A surface that mixes nonpolar side chains with charged ones sets a binder a chemical problem: it must shield the greasy parts from water without leaving buried charges unpaired. The largely helical site considered here, on adenylyl-sulfate kinase from the Terrabacteria group, is such a surface, and the binder is an antibody Fv. All structures and binding outcomes below come from computation, and none from experiment.

Target sequence: MKGAPVIHIVGVCGSGKSTLARALIARGYQARQVSQEHSGVPDLWRWKRVPDALIFLDVSGEEARRRYPKLNLTDAYLLEERKRLAHARAHADCYILTDGLTPEEVARKALACLEKLGLKI

Starting design: VH: QVQLKQSGAELVRPGASVKLSCKASGYTFTFFVFNWLKKRPGQGLEWIARIIYLLGEIYYNENFKDKATLTAEKSSSNVYMQLSSLTSEDSAVYFCARISLSTESPEDNAMDVWGTGTTVTVSS VL: DIVMTQSQKFMSTSGGDRVSITCKTSQNSRYYLAWFQQKPGQSPKLLIYSDSKRATGVSDRFTGSGSGTEFIFTISYAQSEDLADYFCHQDSPPSGTFGAGTKLELK

Modelled complex:
């Protein structure tokens, strides 16, 4: 909604970006995922719009493969994605390792981080 | 296809309470926002409350804060609304409706699936 | 909080005519305006969302237009099955607001 905080979400494939985006949208944030992991632009996450907060979602390769076995997410593939994410990782306001967490738990951690940043709504 | 099944009509006395149900069927509805609404003859629809299913968070219209209480049972995909201290002003048809969060765009959020409604009649 | 105003409480049709219903909003509602139809004894049905997008299965006789604070719902050729109440709505998470409605009646 107009005037609500703008939140960008980045991370490797299998980390749950779209699920978190939907949860934050439901709470009233202007949230979206950014396909930084597929971009040759190092700072794509701020190119069209500078967010009020950047959330980085991480996941181990083992857990990513368990979640999405049909995507063939090899360690080599994920390493290339992490290279494209390096700038975003260095600038993230929130970092969440999603291994062993439910979608609800990930959303709760994100909301707690946003509250600490003064972006609670 | 997603369907919302609502509980049957209620005839109740003033001062009583009633609990209405809305059951979602189909796929898992983790990403739904469930809404309850009131419709009286000659009046518009009034939004009562909503629950963000993934988070279990509930938001109330201030005018209904002391009237309505929402709960959910995730194992059965049920959402409930209890109406307390009933008066004739509470006689209405109550609808549940969902907003799907299947897109990344807020403008696509709409109440696209509605229950059939539950008529509550409060009679003296 | 947002106020949704439908200035016409009632409208009449003889059938076959063009019917337009206006919804004015107290705040800019561009991209978030929806229109619902409700027939007696039935649940509301979503017709238009995001100002002008038709919901699945909705006849192209129904259109939404306008922007900002003034929105128009149009029936290009009114038929007997269109006799109903029509409501505008804006979702403003975590809440939402409905217009008071416009009843389309047979003249």
């Amino acid at each position: 909604m107009k005037g609500a905080p703008v939140i960008h979400i980045v991370g490797v494939c299998g980390s749950g970006k779209s699920t978190l985006a939907r949860a934050l949208i439901a709470r009233g944030y202007q949230a979206r995922q950014v396909s930084q992991e597929h971009s040759g632009v190092p700072d794509l996450w701020r190119w069209k719009r500078v967010p009020d907060a950047l959330i980085f979602l991480d996941v181990s390769g083992e857990e990513a493969r368990r979640r999405y076995p049909k995507l063939n997410l090899t360690d080599a593939y994920l390493l290339e994605e992490r290279k494209r994410l390096a700038h975003a990782r260095a600038h993230a306001d929130c970092y969440i390792l999603t291994d062993g967490l439910t979608p609800e738990e990930v959303a709760r951690k994100a909301l707690a981080c946003l509250e600490k940043l003064g972006l609670k709504i | 296809q997603v369907q919302l099944k609502q509980s049957g009509a209620e005839l109740v006395r003033p001062g009583a309470s009633v609990k209405l149900s809305c059951k979602a069927s189909g796929y898992t509805f983790t990403f739904f926002v469930f809404n309850w609404l009131k419709k009286r003859p000659g009046q518009g629809l009034e939004w009562i409350a909503r629950i963000i299913y993934l988070l279990g968070e509930i938001y109330y219209n201030e005018n209904f804060k002391d009237k309505a209480t929402l709960t959910a049972e995730k194992s059965s995909s049920n959402v409930y609304m209890q109406l307390s201290s009933l008066t004739s002003e509470d006689s209405a048809v109550y609808f549940c409706a969902r907003i799907s969060l299947s897109t990344e765009s807020p403008e696509d959020n709409a109440m696209d699936v509605w229950g059939t409604g539950t008529t509550v009649t409060v009679s003296s | 909080d947002i106020v949704m105003t439908q200035s016409q409480k009632f409208m009449s049709t003889s059938g076959g005519d063009r019917v337009s219903i206006t919804c004015k909003t107290s705040q800019n509602s561009r991209y978030y305006l929806a229109w619902f139809q409700q027939k007696p004894g039935q649940s509301p049905k979503l017709l238009i969302y995001s100002d002008s997008k038709r919901a699945t299965g909705v006849s192209d006789r129904f259109t939404g237009s306008g922007s900002g604070t003034e929105f128009i719902f149009t029936i290009s050729y009114a038929q007997s099955e269109d006799l109903a109440d029509y409501f505008c709505h804006q979702d403003s998470p975590p809440s939402g607001t409905f217009g008071a409605g416009t009843k389309l009646e047979l003249k």

Binder residues carry the prefix VH or VL, and unprefixed residues belong to the target. Numbering runs sequentially along each chain and follows no antibody scheme.

Trial 1 makes three mutations in CDR-H2: VH L54A, VH L55Y and VH Y59E. VH L54 rests against A23, P103 and E104, VH L55 lies along R27 and forms a backbone hydrogen bond with R108, and VH Y59 hydrogen-bonds to R27. By the model, the variant is far less likely to bind than the starting design. No reliable pose emerges. Shrinking one leucine and enlarging its neighbour may spoil the loop's fit, but the three effects cannot be separated.

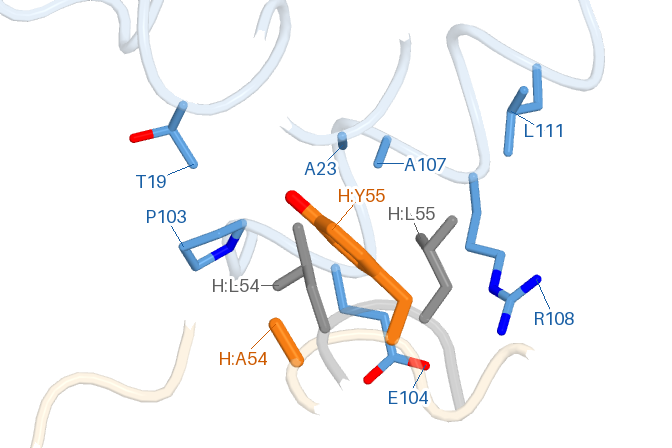
VH L55Y and VH L54A are laid onto the earlier pose near A23, P103, E104 and R108, with old side chains gray, new ones orange and target residues blue. Only one of the repeated predictions is pictured each time, with dashes for its possible hydrogen bonds; the discussion ignores those that don't recur across predictions.

Trial 2 tests VH L101I in CDR-H3, where the leucine touches R22 and A26. Predicted affinity increases, and this becomes the best design so far. The isoleucine keeps those contacts, reaches I25 and gains a backbone hydrogen bond with R22, although VH L55 loses touch with R27. Branching closer to the backbone probably seats the residue better against the helix.

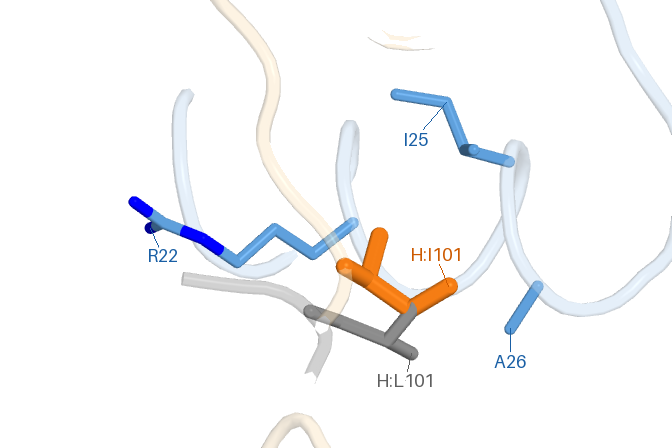
VH L101I is shown with R22, I25 and A26.

Trial 3 introduces VH E107P at a CDR-H3 position with no lasting target contact. The mutation is predicted to be harmless, but brings no gain and is not kept. The proline also stays clear of the target. Contacts of VH P106 with I25 and of VL Y31 with K2 disappear at no evident cost.

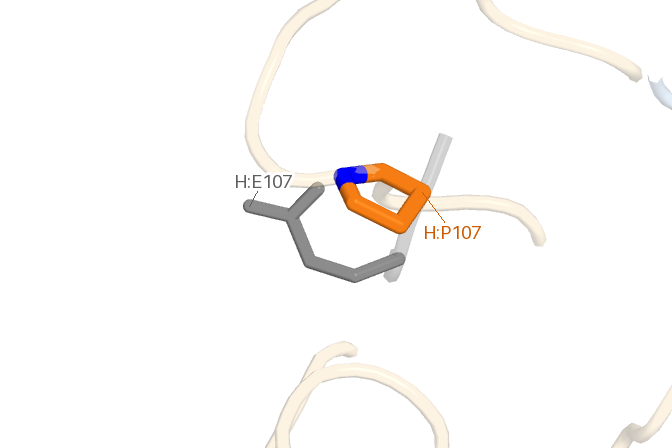
VH E107P is shown, with no target residue close enough to draw.

Trial 4 combines VH F31E, VH E107P and VH N109L. VH F31, in CDR-H1, lies against T19 and R22, VH E107 makes no stable contact, and VH N109 only grazes I25. Together the mutations are predicted to be helpful, and all three are carried forward. VH E31 forms a salt bridge with R22 and a hydrogen bond with T19, while VH P107 and VH L109 both settle against I25. Elsewhere, VH L55 meets A23 and R27, and VH T103 hydrogen-bonds to Q33. Pairing the arginine and covering the isoleucine are both plausible gains, though no single mutation can take the credit.

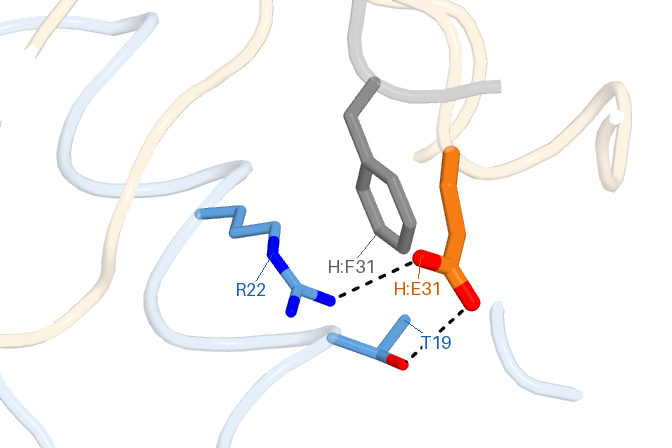
VH F31E is shown beside T19 and R22.

Trial 5 brings together VH L55E, VH I101W and VL P94W. VH L55 contacts A23, R27 and L111, VH I101 sits on R22, I25 and A26, and VL P94, in CDR-L3, touches R27. Predicted affinity falls far below that of the best design so far. The model cannot place this variant with confidence. A carboxylate in largely nonpolar surroundings could be responsible, as could either bulky tryptophan.

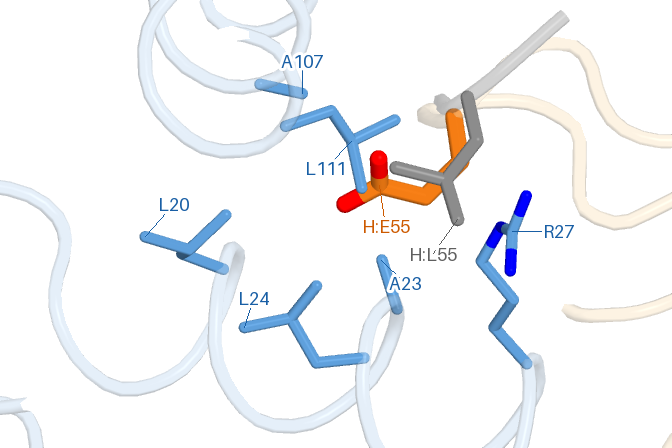
VH L55E is laid onto the earlier pose among L20, A23, L24, R27, A107 and L111.

Trial 6 replaces the leucine that covers I25, through VH L109F. The change is predicted to be harmful and is dropped. The phenylalanine touches M1 as well as I25, but VH L55 parts from A23 and R27, and VH T103 from S18. The larger ring may shift the binder enough to loosen its fit elsewhere.

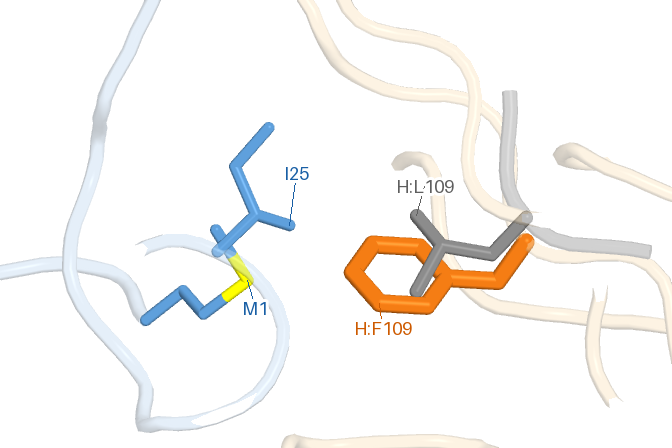
VH L109F is shown with M1 and I25.

Trial 7 makes VL L33A in CDR-L1, where the leucine has no persistent contact with the target. Predicted affinity is essentially unchanged, and the leucine stays. The alanine makes no contact either. Other contacts rearrange, with VH S105 gaining a hydrogen bond to R32 and VH L55 trading A23 and R27 for R108, apparently to no net effect.

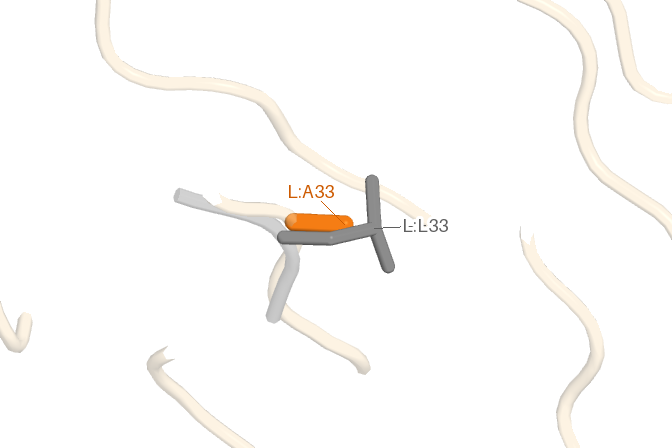
VL L33A is shown, with no target residue within drawing range.

Trial 8 tests VL P93D in CDR-L3, whose proline nestles against M1 and A26. The model rates this variant far less likely to bind, so it is set aside. The aspartate holds no stable contact with the target. Proline probably supplies both a compact nonpolar surface and a constrained loop, and a charged side chain offers neither.

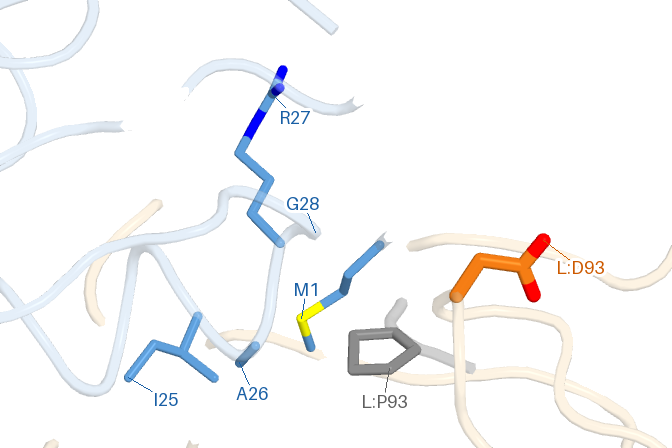
VL P93D is shown near M1, I25, A26, R27 and G28.

Trial 9 comprises VH L54F, VH Y59F and VH L109G. VH L54 fits among T19, A23, P103, E104 and A107, VH Y59 brushes R27, and VH L109 covers I25. Predicted affinity decreases sharply, and none of the mutations is retained. VH F54 keeps the leucine's partners except A107, VH F59 leans on R27, and VH G109 loses I25. VH T103 moves against I25 and gives up its hydrogen bond to Q33. Removing the leucine from I25 or forcing a ring between the helices could explain the loss, but neither is tested alone.

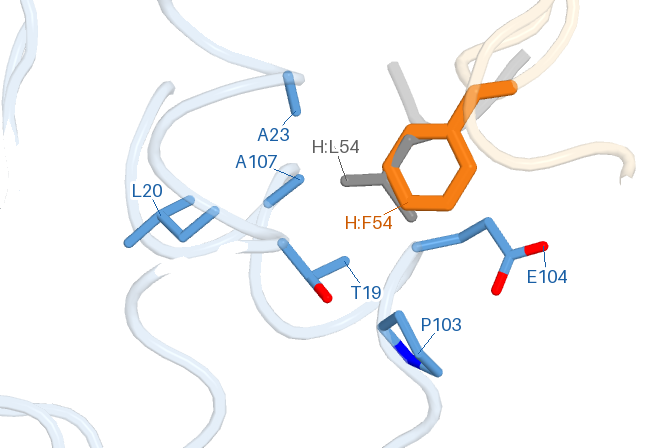
VH L54F is shown among T19, L20, A23, P103, E104 and A107.

Trial 10 introduces VH S105D in CDR-H3, where the serine lies against R32. By the model, the variant is more likely to bind, and it becomes the best design so far. The aspartate stays against R32 and forms salt bridges with both R32 and R49. VH R50 also gains a hydrogen bond to the backbone of A26. The likely benefit is charge complementarity, which neutral serine cannot give these arginines.

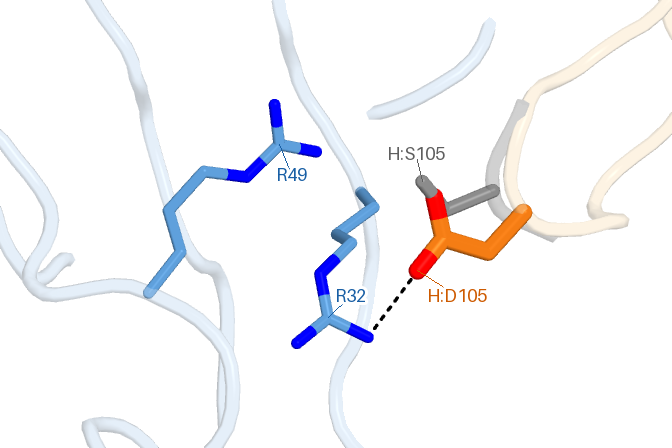
VH S105D is shown with R32 and R49.

Trial 11 applies VL P94K to the proline that touches R27. Predicted affinity decreases, and the proline is kept. The lysine finds no lasting partner, VL P93 loses M1 and A26, and VH I52 loses A23, although VH L109 now reaches M1. A positive charge near R27 may be unfavorable, and removing the proline may also unsettle CDR-L3.

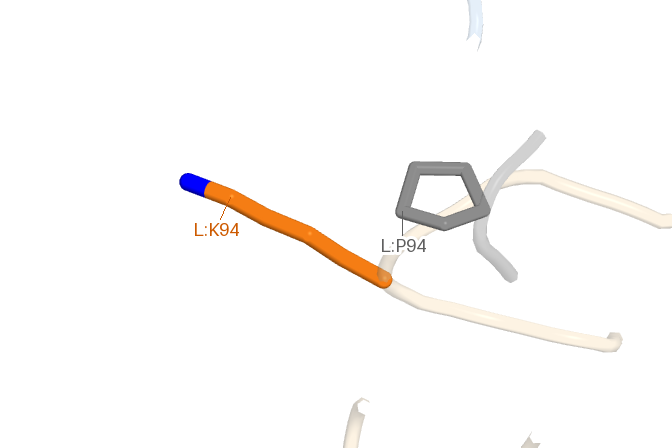
VL P94K is shown with the old binder laid onto the new pose and no target residue close enough to draw.

Trial 12 makes VH T103V in CDR-H3, where the threonine contacts R22. The swap is predicted to be harmless, with no advantage, and is not adopted. The valine touches A21 and Q33 along with R22, while VL P93 loses M1. The two side chains are similar in shape, and the result suggests that the hydroxyl matters little here.

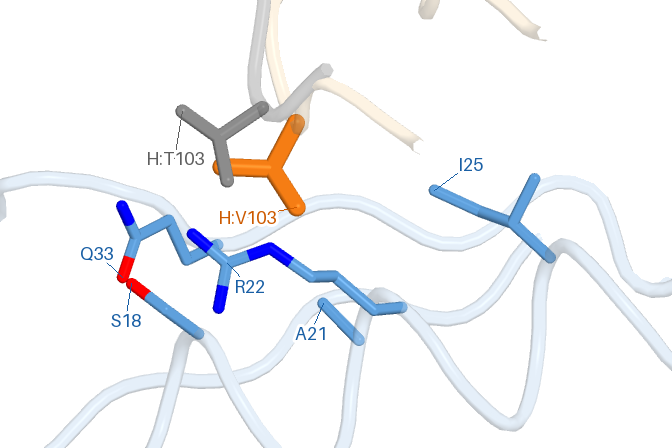
VH T103V is shown with S18, A21, R22, I25 and Q33.

Trial 13 combines VH L54N, VH S102A and VL P93L. VH L54 occupies its niche by A23, P103 and A107, VH S102 lightly touches I25, and VL P93 meets M1 and A26. The set is predicted to be very harmful and is discarded. The binder takes a different pose, with VH N54 skimming the stretch from R46 to V50, VL L93 against V41 and W47, and VH A102 out of contact. Losing the leucine, the proline or both probably weakens the hold on the original site.

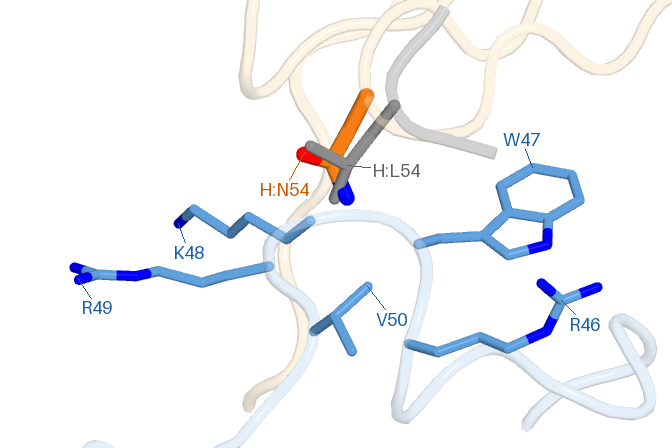
VH L54N is shown near R46, W47, K48, R49 and V50, with the old binder laid onto the new pose.

Trial 14 joins VH T103V with VH P106D and VL Y32P. VH T103 contacts R22, whereas VH P106 and VL Y32 have no stable target partner. Relative to the best design so far, predicted affinity decreases. VH V103 contacts S18, A21, R22, I25 and Q33 and forms a backbone-to-backbone hydrogen bond with Q33, while the other new residues stay off the target. However, the hydrogen bonds of VH R50 to A26 and VH I101 to R22 vanish, as does the contact of VH Y53 with E104. Because the valine alone is neutral, removing one proline and adding another is the likelier cause, perhaps through altered loop shape.

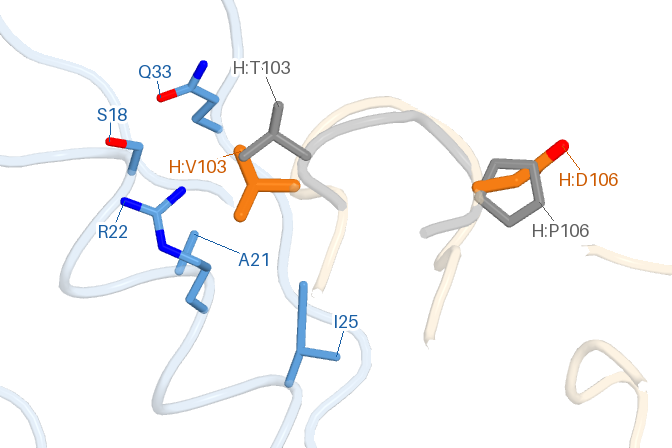
VH T103V and VH P106D are shown with S18, A21, R22, I25 and Q33.

The best design overall is that of trial 10, which carries VH F31E, VH L101I, VH S105D, VH E107P and VH N109L. Its interface is modelled with confidence, and it is predicted to be far more likely to bind than the starting design.

Final design: VH: QVQLKQSGAELVRPGASVKLSCKASGYTFTEFVFNWLKKRPGQGLEWIARIIYLLGEIYYNENFKDKATLTAEKSSSNVYMQLSSLTSEDSAVYFCARISISTEDPPDLAMDVWGTGTTVTVSS VL: DIVMTQSQKFMSTSGGDRVSITCKTSQNSRYYLAWFQQKPGQSPKLLIYSDSKRATGVSDRFTGSGSGTEFIFTISYAQSEDLADYFCHQDSPPSGTFGAGTKLELK

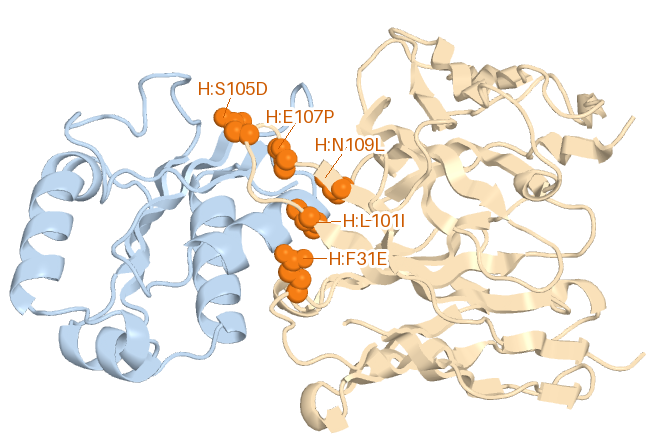
The final complex is shown with the target pale blue, the binder pale orange and the side chains that differ from the start as orange spheres.

For this target, the predictions favor moderately sized nonpolar side chains along the helix from T19 to R27. VH I101 covers R22, I25 and A26, VH P107 and VH L109 meet I25, and VH I52, VH L54 and VH L55 gather around A23, with the leucines reaching toward P103, A107 and L111. Prolines are preferred at VL 93 and VL 94, against M1, A26 and R27. Around this core, the predictions favor acidic residues facing arginines: VH D105 with R32 and R49, VH E31 with R22, and the original VH E57 with R27. VH 103 accepts threonine or valine.

The predictions disfavor an aromatic ring at VH 109, aspartate at VL 93 and lysine at VL 94. Every variant that alters VH L54 or VH L55 also fares poorly, although each carries other mutations. Extra contacts at one position are not expected to help when they cost the fit elsewhere.